# Fitting a helical minibinder to a mosquito DUF4219 protein

The starting design is a helical minibinder of 93 residues, and it has no reliably predicted placement on its target, a DUF4219 domain-containing protein from the Culex pipiens complex.

Target sequence: MADPKTGITRLNEANWSTWKLRMEALLDTEELWDVIEEEVPAAEQQDAVWTRKDRKARGHLIVALEDSQLRHIKGKVHARDIFGALKAHHEQAMRSVRVSLLKKMRGDGNPIPTKAN

Starting design: QSLKEAIEFVMEYFKNDYEMMVENDASPETMERFRAIFKRFLAAVKEAENAESEEELAEALEKLLEVIDELMAAMEEVDKEMKAKRKARAANQ

The two are predicted to dock like this:
């Protein structure tokens, strides 16, 4: 279900590419994308402007998640770390599908080589 | 866990990508390319469902892996296209 304010469908296991594109566009339009791209500043360099941008970006990311996705960002505070954790999880998920298919090609088709009948 | 579950995951992934492209006015060329990949996906699924030997199943699964790779590559290009369009609109303001 899309967030009524932004029109972004909430993130689930199948829509990473779509969600990423729309979220990047939203954050870029609101001049927030730099807190995702740039390294988190040292604490003494986190001024009020940066902190406000980080919190706003974090808010957009979190409200655009289906509840099942919250476990992937546990312990992440800053928007860059939240986005990175989601990215790592979802890029691994498609690779896991590939591994599953490869196993069926090379192993699953011959699981009983000792039972000749 | 199962081949059916893997196929269903990929099917949902394609559906969401298609909807995104429609909502963002992807070019007719981009839409046609996506449809061609999807057609090949459905053909590979049929081959896997109809496979009568381990060899036929392995061939179908290889095609599924190829189409998954093509989808992922196509979506990276769509992402670049949409970013470029957004930046061009901003620069023309």
């Amino acid at each position: 279900m899309a967030d009524p304010k932004t029109g972004i469908t909430r993130l689930n296991e199948a829509n990473w590419s779509t969600w990423k594109l729309r979220m990047e566009a939203l954050l870029d339009t609101e001049e927030l994308w730099d807190v995702i791209e740039e390294e988190v500043p040292a604490a003494e360099q986190q001024d009020a402007v940066w902190t406000r941008k980080d919190r706003k970006a974090r808010g957009h990311l979190i409200v655009a998640l289906e509840d099942s996705q919250l476990r992937h960002i546990k312990g992440k505070v800053h928007a860059r770390d939240i986005f990175g954790a989601l990215k790592a999880h979802h890029e691994q998920a498609m690779r896991s599908v590939r591994v599953s298919l490869l196993k069926k090609m090379r192993g699953d088709g011959n699981p009983i080589p000792t039972k000749a009948n | 866990q199962s081949l059916k579950e893997a196929i269903e995951f990929v099917m949902e992934y394609f559906k969401n990508d298609y909807e995104m492209m429609v909502e963002n006015d992807a070019s007719p060329e981009t839409m046609e390319r996506f449809r061609a990949i999807f057609k090949r996906f459905l053909a590979a699924v049929k081959e896997a469902e109809n496979a009568e030997s381990e060899e036929e199943l392995a061939e179908a699964l290889e095609k599924l892996l190829e189409v998954i790779d093509e989808l992922m590559a196509a979506m990276e290009e769509v992402d670049k296209e949409m970013k470029a369009k957004r930046k061009a609109r901003a620069a023309n303001q």

Structures and outcomes alike come from computation, not from laboratory measurement. Every swap is made in the binder, on the running best at that point.

## The faces of helices 1 and 3

Problem: Is the Tyr13Arg mutant predicted to bind the target more strongly than the starting design?

Solution: Yes, it appears to, and it becomes the running best. The binder now has a defined position. Arg13, in helix 1, hydrogen bonds to the backbone of target Glu13 and His90 and rests against target Met94. Its long side chain carries several hydrogen bond donors, which probably lets it tie a target loop and helix together.

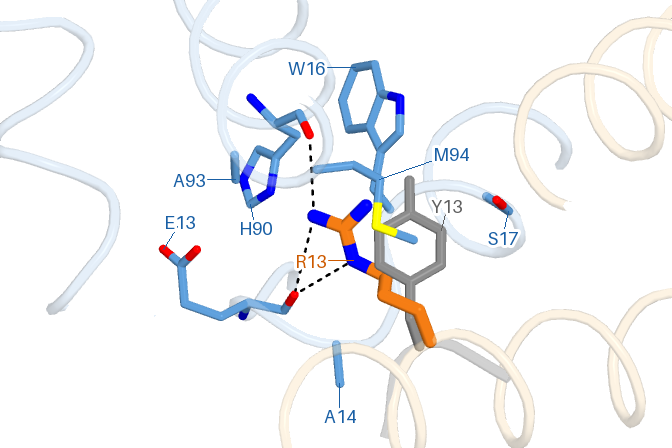
Tyr13Arg near target Glu13, His90 and Met94, with the old side chain gray, the new one orange and target residues blue. In every panel, a dashed line is a polar contact in that particular model; the text goes by what most predictions agree on, which may be fewer bonds.

Problem: Is the mutant with Glu12Arg, Asp69Ser and Arg86Lys predicted to be worse at binding than the running best?

Solution: No, they are comparable, and the swaps are set aside. In helix 1, Arg12 leans more fully on target Ala14. In helix 3, Ser69 gives up the salt bridge to target Arg98, while Lys86 keeps one to target Glu24 and adds another to target Asp28. Gains and losses may cancel, or these contacts may matter little.

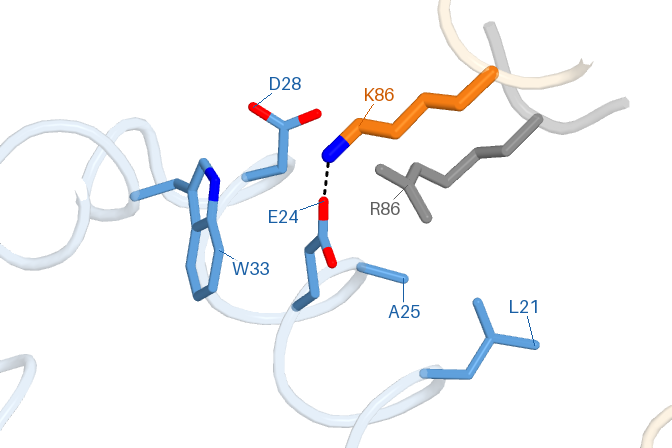
Arg86Lys beside target Glu24, Ala25 and Asp28.

Problem: Rate Glu62Lys with Leu71Tyr for predicted binding: helps, hurts, or neutral?

Solution: The pair helps, and both helix 3 swaps are kept. Leu71 only grazes target Met94, whereas Tyr71 lies against it, and an aromatic ring is a good partner for methionine. Lys62 makes less contact with target Met105 than glutamate does. The ring is the more obvious explanation, but neither swap is tested alone.

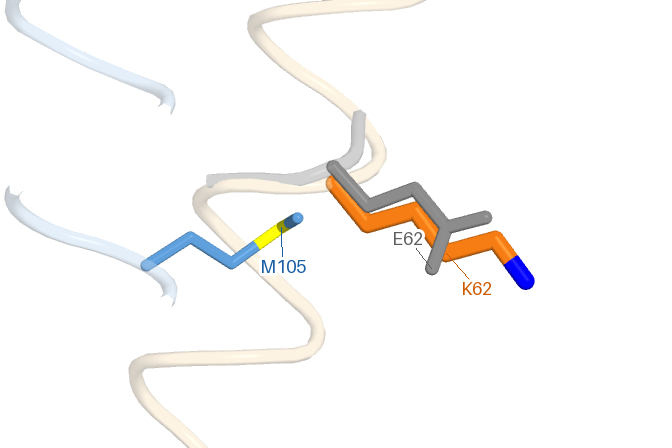
Glu62Lys beside target Met105.

## The middle of helix 1

Problem: Does the model have the Arg13Gln mutant binding more tightly or more loosely than the running best?

Solution: More loosely, so arginine stays. Gln13 still touches target Ala14 and Met94, but it trades the hydrogen bonds to target Glu13 and His90 for one to the target Ala14 backbone. Binder Phe9 also leaves target Ala93. Shorter and uncharged, glutamine seems unable to span the site.

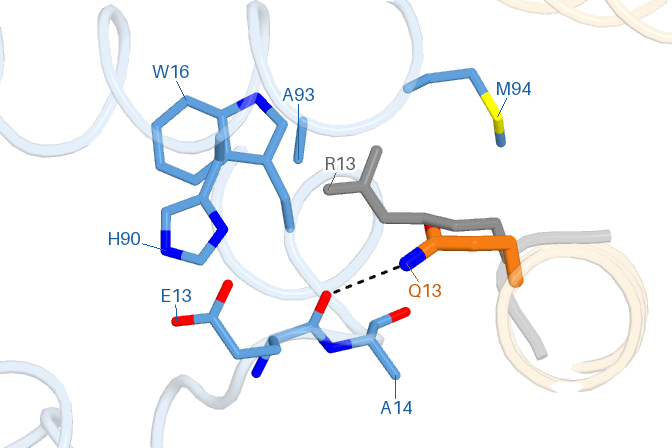
Arg13Gln among target Glu13, Ala14, His90 and Met94.

Problem: Is the mutant with Arg13Tyr and Asp17His predicted to bind more strongly?

Solution: No, it appears to bind far more weakly and is discarded. The model can no longer place the binder with confidence. Within helix 1, Asp17 only brushes target Ser17, whereas Arg13 supplies backbone hydrogen bonds. The starting design also has Tyr13 and the same difficulty, which points to that swap, though His17 may contribute.

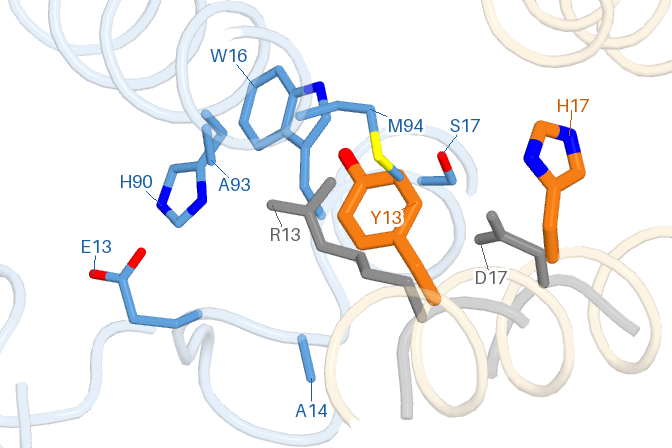
Arg13Tyr and Asp17His near target Glu13, Ser17, His90 and Met94.

## The edges of the interface

Problem: Is the Glu54Lys mutant expected to be worse at binding than the running best?

Solution: No, it is better, and Lys54 is carried forward. Neither residue at this helix 3 position makes a lasting contact with the target, so the contacts do not explain the gain. Reversing the charge might act at long range or through the binder's own fold.

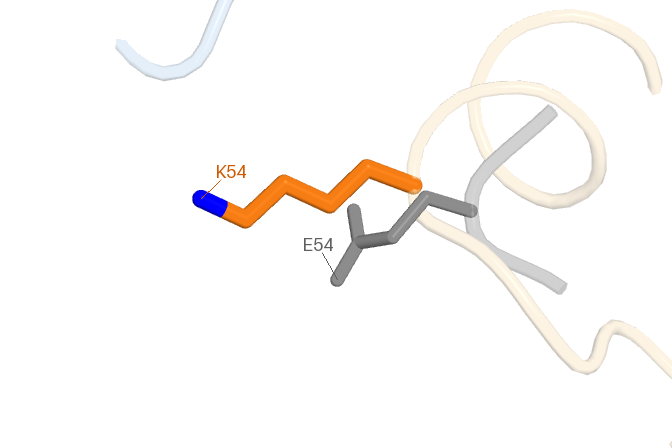
Glu54Lys, with no target residue near enough to be drawn.

Problem: Rate Arg86His for predicted binding: helps, hurts, or neutral?

Solution: Neutral, and the running best is unchanged. His86, late in helix 3, still meets target Ala25 but lacks arginine's salt bridge to target Asp28. That charge pair appears dispensable.

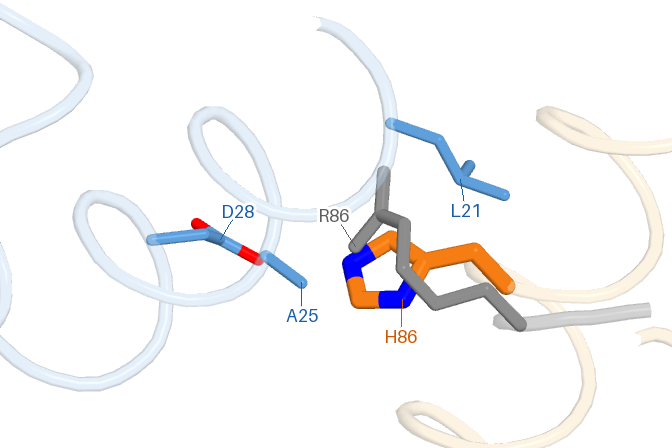
Arg86His beside target Leu21, Ala25 and Asp28.

Problem: Is the Asn24Tyr mutant predicted to hold the target more tightly or more loosely than the running best?

Solution: More tightly, and it takes over as the running best. Near the end of helix 1, Asn24 scarcely reaches target Leu21, while Tyr24 settles against it. Binder Arg86 also gains contact with that leucine, and binder Met20 with target Ser17. A broad ring probably covers this nonpolar spot better than a small amide does.

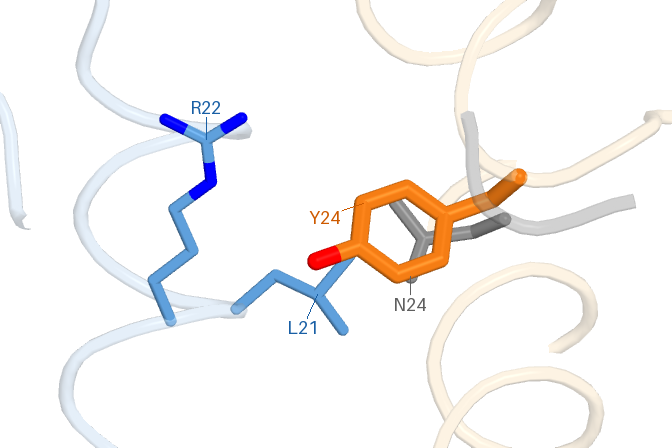
Asn24Tyr beside target Leu21 and Arg22.

## Around target Arg98 and the Ala14 loop

Problem: Is the Asp69Val mutant predicted to bind more strongly?

Solution: No, it appears comparable, so Asp69 remains. Valine, in mid helix 3, still touches target Arg98 but cannot form the salt bridge. Binder Met72 gains contact with target Arg95, while binder Leu65 loses target Leu101 and Met105. As the earlier serine mutant suggests, an acid seems optional here.

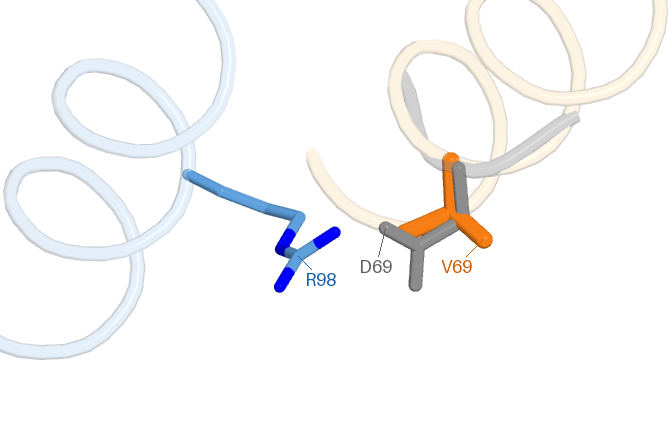
Asp69Val beside target Arg98.

Problem: Is the Arg13Pro mutant modelled as worse at binding than the running best?

Solution: Yes, far worse, and it is dropped. Pro13 retains contact with target Ala14 but loses target Met94 and the hydrogen bonds to target Glu13 and His90. Proline has no donor to offer and may also distort helix 1.

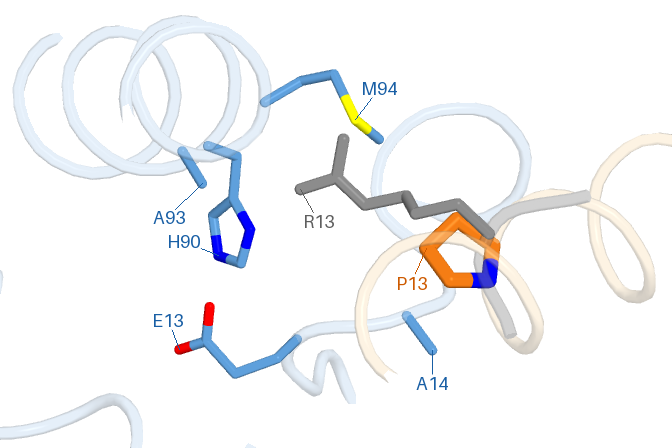
Arg13Pro near target Glu13, Ala14, His90 and Met94.

Problem: Rate Glu12Lys for predicted binding: helps, hurts, or neutral?

Solution: Neutral, so Glu12 stays. Both residues merely skim target Ala14 from helix 1, and a new hydrogen bond from binder Asn16 to target Thr18 brings no clear benefit. This position seems too peripheral for its charge to matter.

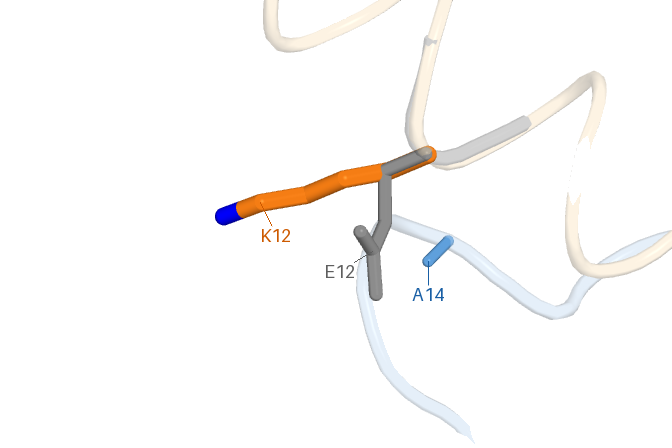
Glu12Lys beside target Ala14.

## The target's Val97 and Leu21 patches

Problem: With Ala6Leu, Arg86Val and Lys87Arg together, is predicted binding tighter or looser than for the running best?

Solution: Tighter, and all three are kept. Early in helix 1, Ala6 hardly reaches target Val97 and Leu101. Leu6 fits against both, plus target Ser100 and Lys104, and binder Val10 now meets Val97 too. In helix 3, Val86 keeps target Leu21 but loses target Ala25, and Arg87 gains a faint contact with target Glu24. Filling the largely nonpolar space at position 6 is a plausible cause, though no mutant isolates it.

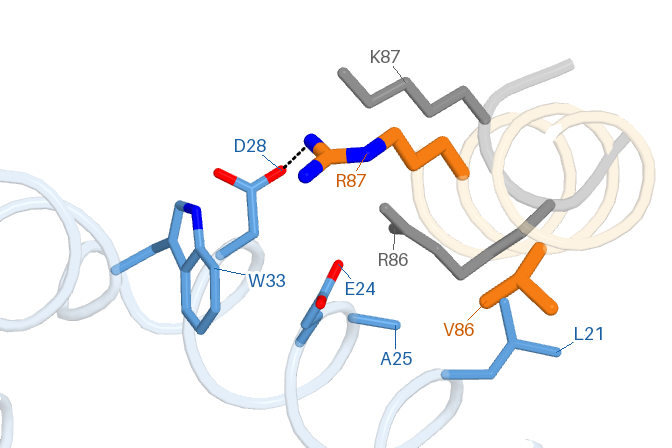
Arg86Val and Lys87Arg near target Leu21, Glu24, Ala25 and Asp28.

Problem: Is the mutant with Leu6Ala, Leu61Ile and Tyr71Leu predicted to bind more strongly?

Solution: No, it appears to bind more weakly, and none of the swaps is kept. Ala6 retains only target Leu101, and Leu71 falls away from target Met94. Ile61, in helix 3, keeps target Lys104 and Met105 and adds target Leu101. Elsewhere, binder Val10 and Tyr24 lose contacts with target Val97 and Leu21, respectively. Reduced nonpolar coverage is the likely cost, but it cannot be pinned on one swap.

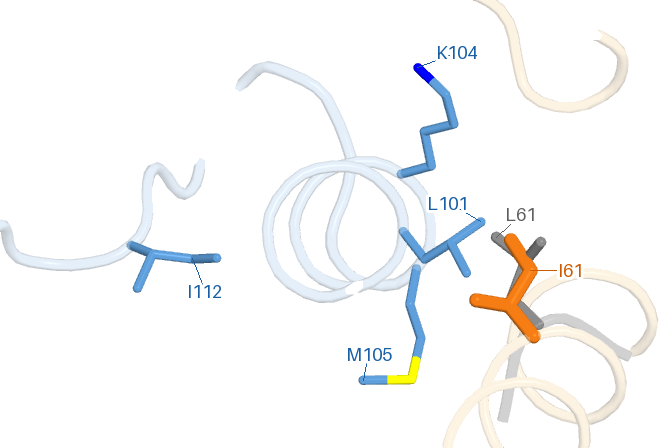
Leu61Ile among target Leu101, Lys104, Met105 and Ile112.

## Polar contacts from target Glu13 to Lys20

Problem: Is the Asn16Ser mutant expected to be worse at binding than the running best?

Solution: No, they are comparable, and Asn16 stays. Either side chain rests on target Ala14 and Asn15 from helix 1, so a smaller polar residue seems sufficient against this loop.

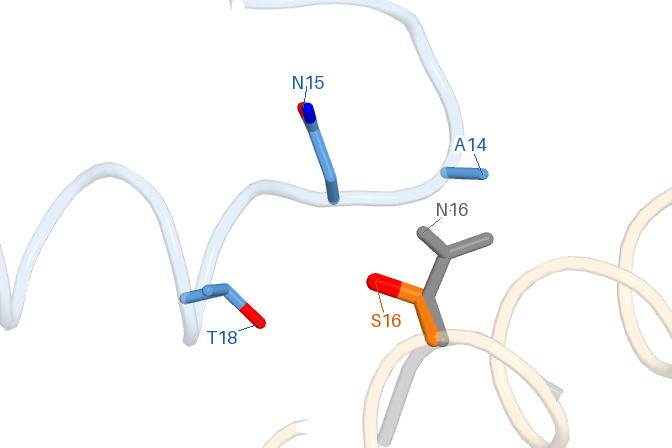
Asn16Ser beside target Ala14, Asn15 and Thr18.

Problem: Rate Arg13His with Asp79Ala for predicted binding: helps, hurts, or neutral?

Solution: The pair hurts and is discarded. His13 still touches target Ala14 and Met94 but makes neither of arginine's backbone hydrogen bonds. In helix 3, Ala79 loses the salt bridge to target Lys20 and only grazes target Leu21. The other position 13 mutants implicate histidine, although the missing acid may add to the loss.

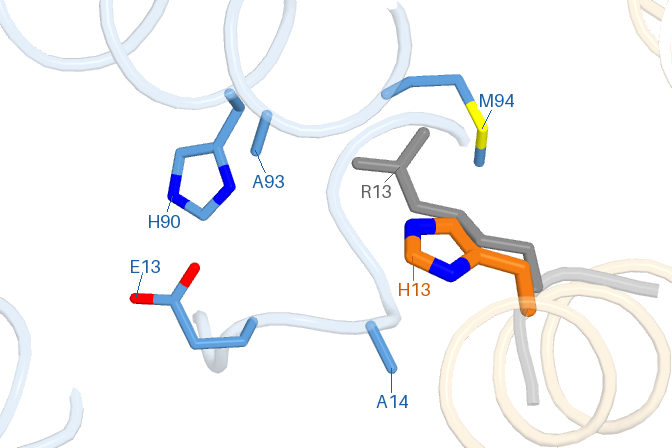
Arg13His among target Glu13, Ala14, His90 and Met94.

Problem: Does the model have the Asp79Glu mutant binding more tightly or more loosely than the running best?

Solution: Neither; it binds about as well in the model, so Asp79 stays. The longer acid preserves the salt bridge to target Lys20 and adds a hydrogen bond to target Ser17. Binder Tyr24 and Met82 lose target Leu21, and binder Lys83 loses its salt bridge to target Glu24, while new contacts form with target Arg22 and Ala25. The changes may balance out.

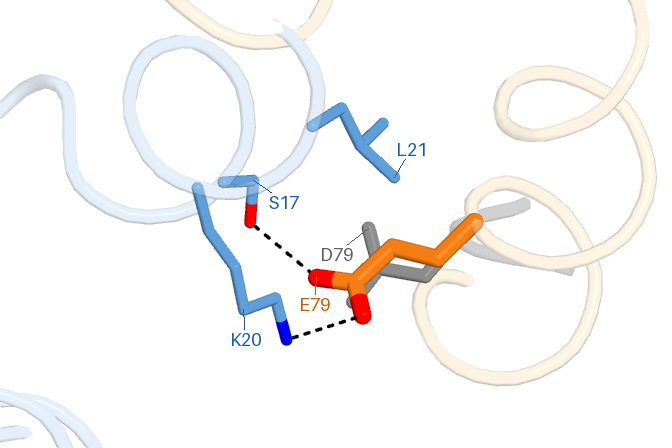
Asp79Glu beside target Ser17, Lys20 and Leu21.

## What this target wants from a binder

The best design overall carries Ala6Leu, Tyr13Arg, Asn24Tyr, Glu54Lys, Glu62Lys, Leu71Tyr, Arg86Val and Lys87Arg. It has a confidently modelled interface and is predicted to bind far better than the start.

Final design: QSLKELIEFVMERFKNDYEMMVEYDASPETMERFRAIFKRFLAAVKEAENAESKEELAEALKKLLEVIDEYMAAMEEVDKEMKAKVRARAANQ

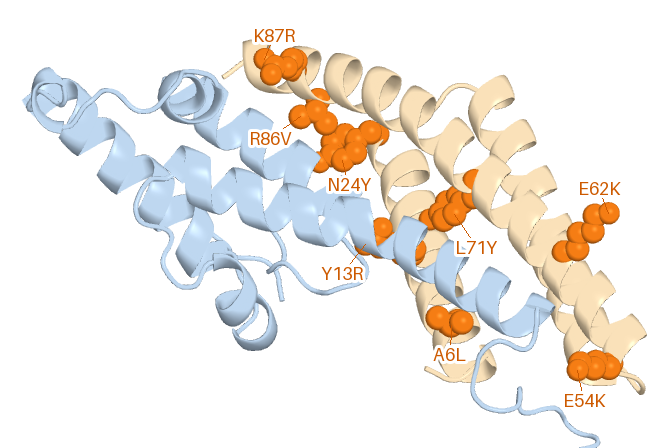
The whole final complex, with the target pale blue, the binder pale orange and side chains that differ from the start as orange spheres.

Above all, the predictions favor arginine at binder position 13, where it reaches the backbone of target Glu13 and His90. Every mutant that replaces it fares worse.

They also favor substantial nonpolar side chains along the target helix from Met94 to Met105. Binder Leu6, Phe9 and Val10 gather around target Val97, binder Tyr71 and Met72 cover target Met94, and binder Leu61 and Leu65 meet target Met105. A second patch, at target Leu21, takes binder Met20, Tyr24, Met82 and Val86. Of the swaps on these patches, only Asn24Tyr shows a benefit on its own.

Charge pairs seem less decisive. An acid at binder position 79, aspartate or glutamate, suits target Lys20, but the salt bridges from positions 69 and 86 can go with little predicted change. Positions 12 and 16 tolerate the polar alternatives tried, and Lys54 is favored for reasons the contacts do not reveal.

The predictions argue against glutamine or histidine at binder position 13, more strongly against tyrosine or proline there, and against shrinking the side chains at 6 and 71 together.